Biochemist: The target is a bacterial chorismate mutase: MTEENPLLALRDKISALDEKLLALLAERRGLAVEVGKAKLASHRPVRDIDRERDLLERLMTIGKRHNLDAHYITRLFQLIIEDSVLTSKPCCSSI

The starting antibody Fv, numbered sequentially along each chain, is: VH: QVQLLESGAELARPGASVKLSCKASGYTFTEYSIQWVRQRPGQGLEWIGAINPYDGDTRYSQKFKGKATLTADTSSSTASMQLSSLASEDSAVYYCARIYFEKDYWGQGTSVTVSS VL: DIQMTQSPSSLSASLGGKVTITCKANQDILVFVAWYQHKPGKGPRLLIYYASILQSGISSRFSGSGSGRDYSFSISNLEPEDAATYYCLQLFKRHLTFGGGTKLEIK

Folding the sequences together gives this model.
Amino acid sequence: MTEENPLLALRDKISALDEKLLALLAERRGLAVEVGKAKLASHRPVRDIDRERDLLERLMTIGKRHNLDAHYITRLFQLIIEDSVLTSKPCCSSI
Amino acid sequence: QVQLLESGAELARPGASVKLSCKASGYTFTEYSIQWVRQRPGQGLEWIGAINPYDGDTRYSQKFKGKATLTADTSSSTASMQLSSLASEDSAVYYCARIYFEKDYWGQGTSVTVSS
Amino acid sequence: DIQMTQSPSSLSASLGGKVTITCKANQDILVFVAWYQHKPGKGPRLLIYYASILQSGISSRFSGSGSGRDYSFSISNLEPEDAATYYCLQLFKRHLTFGGGTKLEIK
């Protein structure tokens, strides 16, 4: 019986979560593009490091509630935020 | 490449004011706050305050409230710090810096000497 | 303002050795800590950010760790150019605070 092999069941659950994770990251990236368009239309800077710091502080607090290591959250969201900044900058220099 | 070029050395009398400048280049000036840091002779680094050049928002260390006034001019990409009511303890090297974790850049430092 | 207590204030060590410097915050600062090297006549140089991440171009002989209120910084295989003053910096809540500094001498 498959329910007597907990390793296969756990691997299936992890795979399902990984698909949801990628979908959420893609949705987040799409919102970053829309934020970039709004900033361009209002002549705001693409990057606002004071707000990024506020975001990181909030994310670290949320992570602590979920027993996620602060170093893990920092490394993860450094990648996500840098991607969002790059994605929100249209390709307009050298072209 | 990112550069922060600070103004030249200042010699001032007690009770005077001086204005130090920090000209930024190589990046979008309004995206990053400018930090100000001092080092008195034989002492450690002290944070003075910061300014967000986009909206002019300022933050000060409690020690420097009333002593330092931070401004930014987006048309010239220049942050400035005015030090008022100078005393001998204000003699120091003053740095401007862009401090955002790995995106870290410092000016060369400006020496201020207050002597009677 | 958040306070950072850095220890020791000075340190002397031999070439090839290892030293450890600590900083303690008066509240949880969620790994918002950087470590700097400062030599006379030069601006401060960033070594470590987010308490443990090595800056690009910095030797892996430098390392950092810690969480909450307690942070550590270490230099292994000491070289003559490591003689400098080292500072922790907290960057939590938009107000920055340096530790008091540690002057490292290489004997």

Structural biologist: All the structures and outcomes we discuss are computed predictions, not experimental measurements.

Biochemist: The first mutant has two heavy-chain swaps, H:Asn52 to Glu and H:Tyr100 to Ile. What happens?

Structural biologist: H:Asn52 hydrogen-bonds to Asp50 (target residues carry no prefix), while H:Tyr100 rests against Ile49 and Glu52 and hydrogen-bonds to the latter. Predicted binding is reduced. No reliable pose emerges, so either an acid beside Asp50 or the missing ring could be responsible.

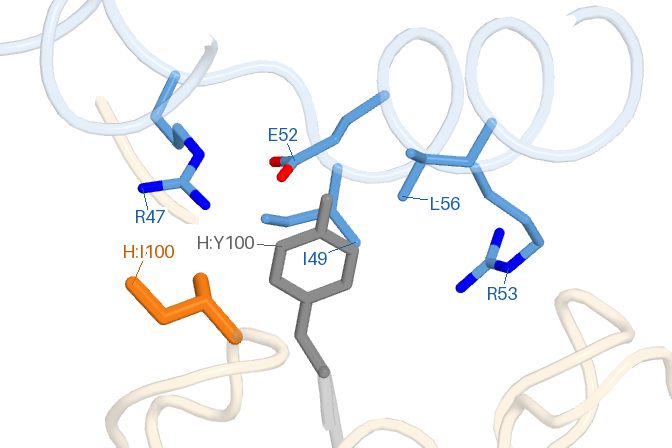
H:Tyr100 to Ile is shown near Ile49 and Glu52, with the old side chain gray, the new one orange and target residues blue. Only one of the repeated predictions is pictured each time, with dashes for its possible hydrogen bonds; a bond that most other predictions lack is treated as absent in the text.

Biochemist: What about H:Glu31 to Asp?

Structural biologist: The glutamate lies against Arg47 and hydrogen-bonds to its backbone, and also shares a backbone hydrogen bond with Ile49. This mutant comes out behind in the prediction. Its placement is uncertain, but aspartate keeps the charge, so its shorter reach may be the problem.

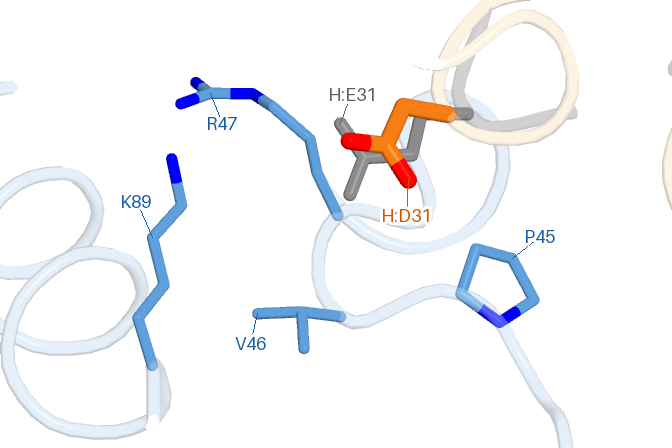
H:Glu31 to Asp is shown with Pro45, Val46 and Arg47.

Biochemist: And on the light chain, L:Tyr50 to Leu?

Structural biologist: The tyrosine sits against Thr74. Predicted binding is unchanged, so the starting design stays. Leucine still meets Thr74 and adds a backbone hydrogen bond to His71, perhaps offsetting packing lost elsewhere at Arg47 and Leu56.

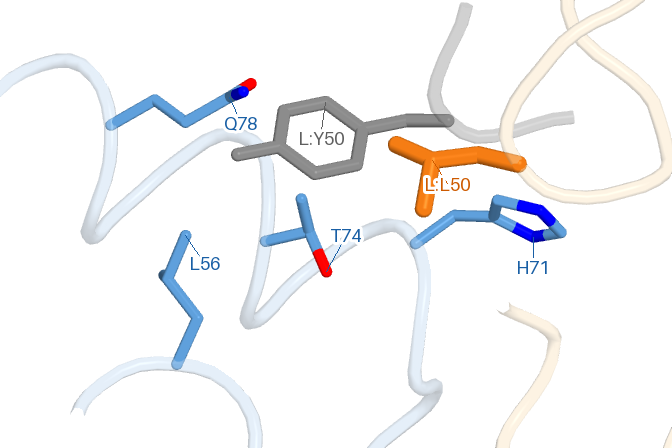
L:Tyr50 to Leu is shown with His71 and Thr74.

Biochemist: How do H:Tyr32 to Trp and L:Tyr50 to Asn fare together?

Structural biologist: H:Tyr32 contacts Arg47 and Ile49, and L:Tyr50 contacts Thr74. The pair comes out ahead in the prediction and becomes the best design so far. Tryptophan keeps the same partners, while asparagine hydrogen-bonds to Gln78. The broader ring or the new polar pairing could help; this mutant cannot separate them.

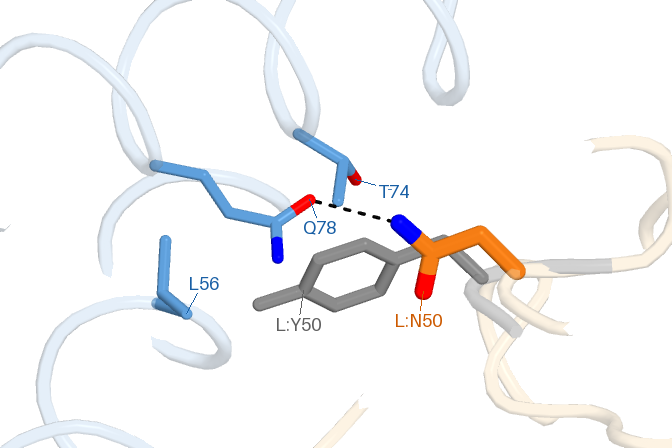
L:Tyr50 to Asn is shown with Thr74 and Gln78.

Biochemist: Building on that, what does L:Val31 to Gln do?

Structural biologist: The valine nestles against Ala70 and His71. The swap reduces predicted binding. Glutamine keeps only Ala70, and despite some new contacts elsewhere, hydrogen bonds to Gln78 and the Arg47 backbone disappear. A longer side chain may shift the fit.

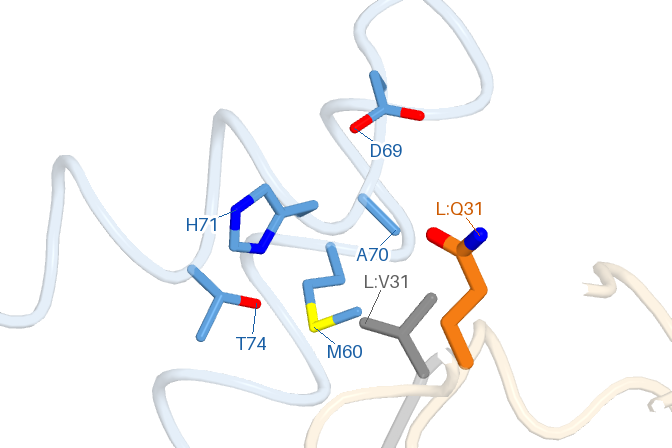
L:Val31 to Gln is shown with Ala70 and His71.

Biochemist: And L:Asp28 to Arg?

Structural biologist: The aspartate forms a salt bridge with Lys64. This mutant falls far behind in the prediction. There is no dependable pose to inspect, but a positive charge facing Lys64 would plausibly be repelled.

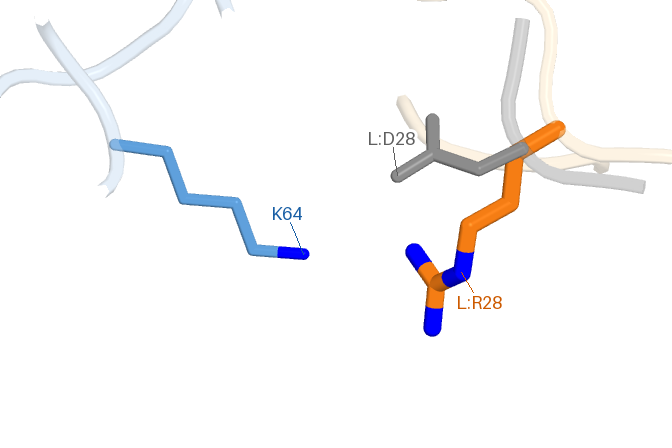
L:Asp28 to Arg is shown with Lys64.

Biochemist: What about H:Ser33 to Ala?

Structural biologist: The serine hydrogen-bonds to Asp50. Predicted binding stays about the same, and serine is retained. Alanine only grazes Ile49 and Asp50, suggesting that this hydrogen bond adds little overall.

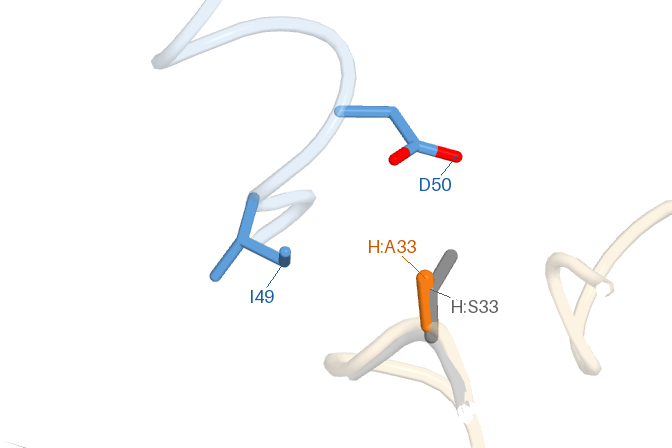
H:Ser33 to Ala is shown with Ile49 and Asp50.

Biochemist: How does L:Leu30 to Phe do?

Structural biologist: The leucine leans on Met60. Predicted binding is improved, making this the best design so far. Phenylalanine spans Met60, Lys64 and Ala70, probably covering more nonpolar surface, including the lysine's carbon chain. Nearby contacts also shift, with L:Lys93 trading a backbone hydrogen bond to Glu57 for a salt bridge.

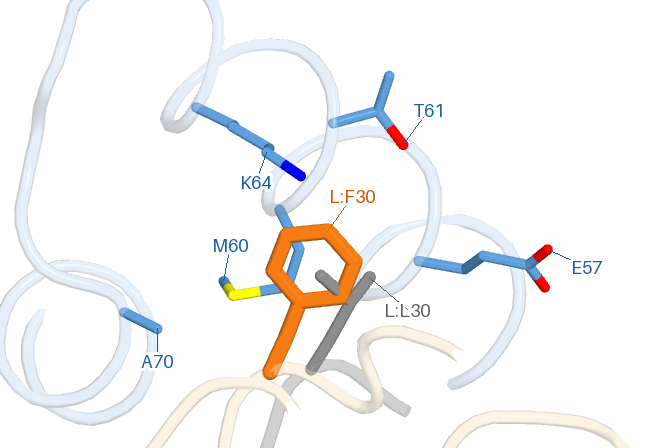
L:Leu30 to Phe is shown with Met60, Lys64 and Ala70.

Biochemist: What if L:Phe30 to Leu is paired with L:Ala51 to Gly?

Structural biologist: The ring covers that patch, while L:Ala51 just brushes His71. The pair comes out behind in the prediction. Leucine reaches only Met60, and glycine has no persistent target contact. The lost ring is the likelier cause, though glycine may contribute.

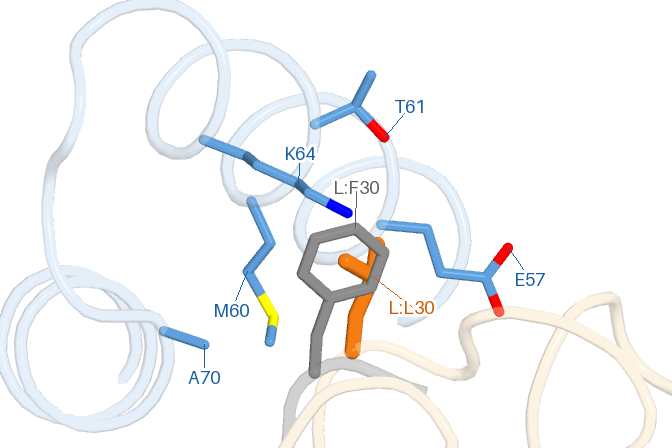
L:Phe30 to Leu is shown with Met60, Lys64 and Ala70.

Biochemist: And L:Asp28 to Leu with L:Leu91 to Asn?

Structural biologist: L:Asp28 pairs with Lys64, and L:Leu91 hardly reaches Arg53. Predicted binding is essentially unchanged, and neither swap is kept. The salt bridge goes, while asparagine gains a backbone hydrogen bond to Arg53. These may cancel, or losing the bridge may simply matter less than reversing the charge.

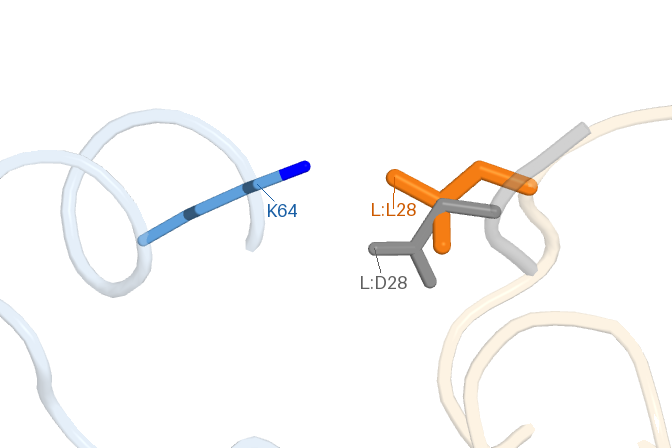
L:Asp28 to Leu is shown with Lys64.

Biochemist: What does L:Lys93 to Arg do?

Structural biologist: The lysine lies against Glu57 in a salt bridge. The mutant comes out level in the prediction, so lysine stays. Arginine makes the same contacts, suggesting that either positive side chain serves.

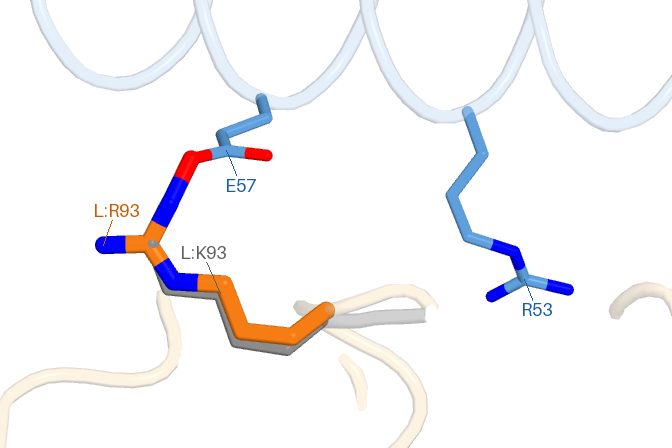
L:Lys93 to Arg is shown with Arg53 and Glu57.

Biochemist: How about H:Tyr54 to Gln with L:Val31 to Tyr?

Structural biologist: H:Tyr54 rests on Arg44 and Pro45, and L:Val31 on Ala70 and His71. Together the swaps reduce predicted binding. Glutamine touches Pro45 and Asp48 and hydrogen-bonds to Arg44 and the Arg47 backbone. The new tyrosine keeps valine's partners, but the hydrogen bonds from L:Asn50 to Gln78 and L:Gly66 to His71 vanish. Either removing the heavy-chain ring or adding light-chain bulk could be the cost.

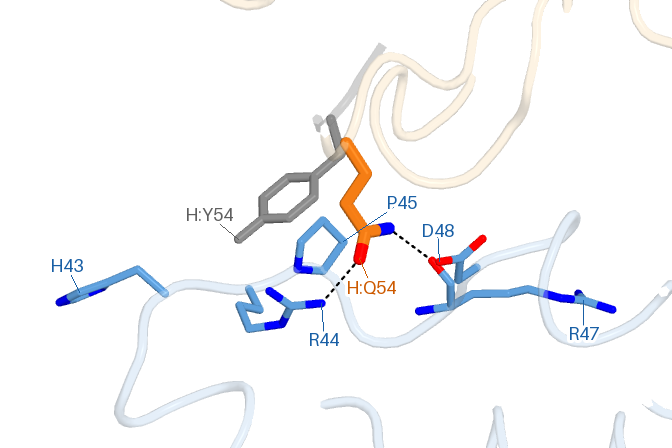
H:Tyr54 to Gln is shown with Arg44, Pro45, Arg47 and Asp48.

Biochemist: And L:Val31 to Asn alone?

Structural biologist: Again valine starts against Ala70 and His71. Predicted binding is about unchanged, and valine remains. Asparagine only skims both, and the same hydrogen bonds to Gln78 and His71 vanish, so their loss alone cannot explain the earlier setbacks. Size may matter more than polarity here.

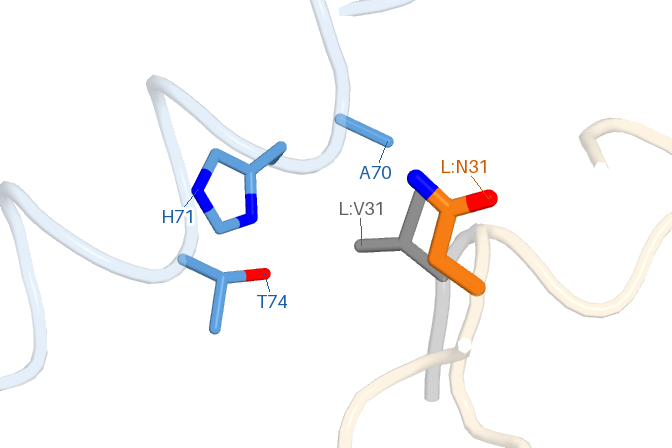
L:Val31 to Asn is shown with Ala70, His71 and Thr74.

Biochemist: What happens with H:Asn52 to Arg?

Structural biologist: In the best design so far, this asparagine hydrogen-bonds to Asp48 and Asp50. The prediction puts the mutant level, and it is not kept. Arginine forms a salt bridge with Asp48 but sits near the positive Arg51, while H:Arg59 and L:Arg94 lose their bridges to Asp50. The gain and losses seem to balance.

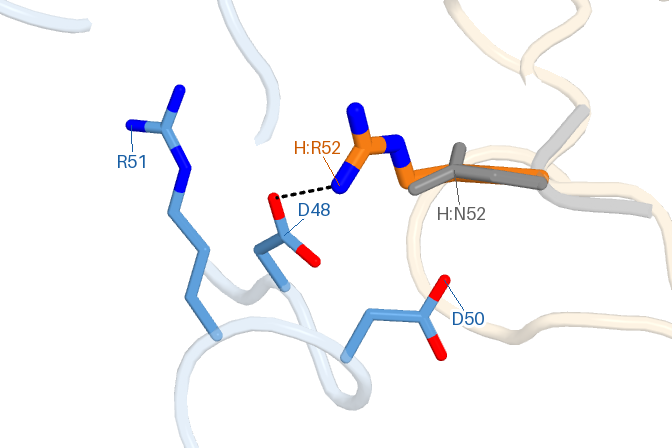
H:Asn52 to Arg is shown with Asp48, Asp50 and Arg51.

Biochemist: And L:Leu91 to Glu?

Structural biologist: The leucine makes only glancing contact with Arg53. This mutant comes out ahead in the prediction and is now the best design so far. Glutamate makes both a backbone hydrogen bond and a salt bridge to Arg53, though some contacts elsewhere are lost. Charge probably matters, since asparagine offered the hydrogen bond without a gain, albeit alongside another swap.

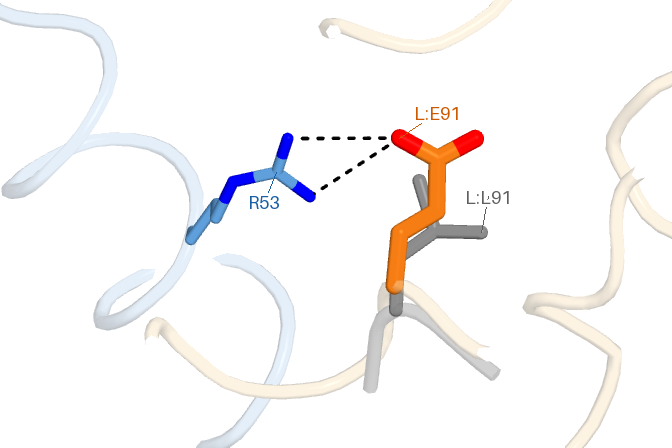
L:Leu91 to Glu is shown with Arg53.

Biochemist: What does L:Asn50 to Tyr do?

Structural biologist: The asparagine hydrogen-bonds to Gln78. With tyrosine restored, predicted binding is reduced. The ring returns to Thr74, and L:Phe32 loses its own contact there. Asparagine therefore seems useful in itself, perhaps by pairing with Gln78 while leaving room for L:Phe32.

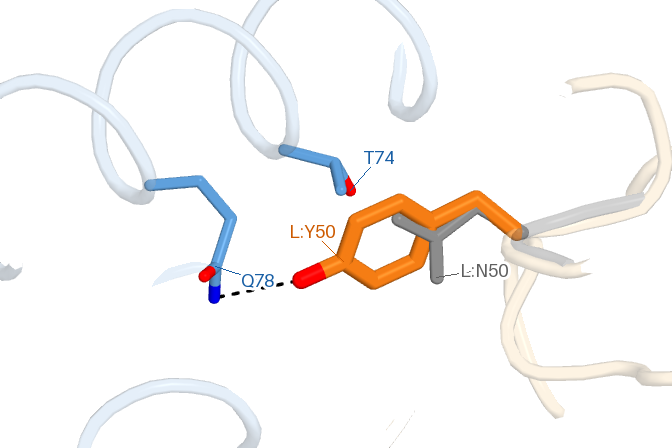
L:Asn50 to Tyr is shown with Thr74 and Gln78.

Biochemist: And L:Phe30 to Leu by itself?

Structural biologist: The ring lies across Met60, Lys64 and Ala70. Leucine comes out behind in the prediction. It again touches only Met60, and with no accompanying swap, this supports the value of the ring's wider coverage.

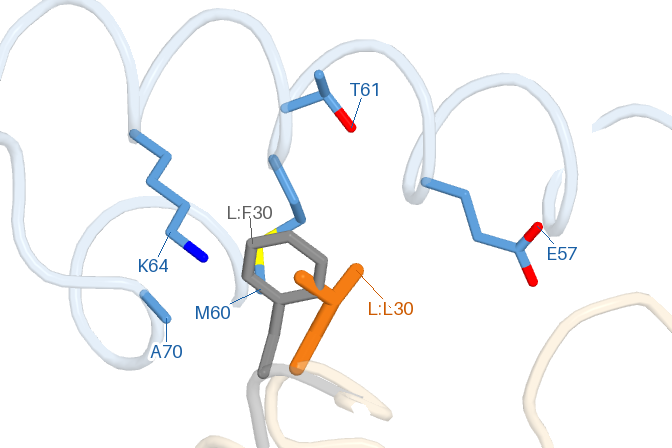
L:Phe30 to Leu is shown with Met60, Lys64 and Ala70.

Biochemist: Which design is best overall?

Structural biologist: The one carrying H:Tyr32 to Trp, L:Leu30 to Phe, L:Tyr50 to Asn and L:Leu91 to Glu. It comes out far ahead of the start in the prediction, with a confidently modelled interface: VH: QVQLLESGAELARPGASVKLSCKASGYTFTEWSIQWVRQRPGQGLEWIGAINPYDGDTRYSQKFKGKATLTADTSSSTASMQLSSLASEDSAVYYCARIYFEKDYWGQGTSVTVSS VL: DIQMTQSPSSLSASLGGKVTITCKANQDIFVFVAWYQHKPGKGPRLLIYNASILQSGISSRFSGSGSGRDYSFSISNLEPEDAATYYCLQEFKRHLTFGGGTKLEIK

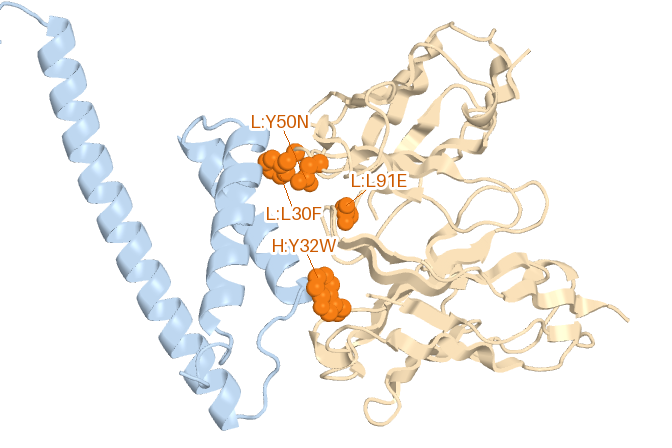
The whole complex is shown with the target pale blue, the binder pale orange and side chains that differ from the start as orange spheres.

Biochemist: So what does this target want from a binder?

Structural biologist: The predictions favor an aromatic ring at L:30 over Met60, Lys64 and Ala70, a small amide at L:50 facing Gln78, and an acid at L:91 against Arg53. They also favor glutamate over aspartate at H:31 beside Arg47, and a compact residue at L:31. Lysine or arginine at L:93 can pair with Glu57, and H:33 tolerates alanine.

The rings of H:Trp32, H:Tyr54 and H:Tyr100 cover the stretch from Arg44 to Arg53, although no mutant isolates their contributions. The predictions argue against long or bulky side chains at L:31, tentatively against an acid at H:52, and most strongly against arginine at L:28, opposite Lys64.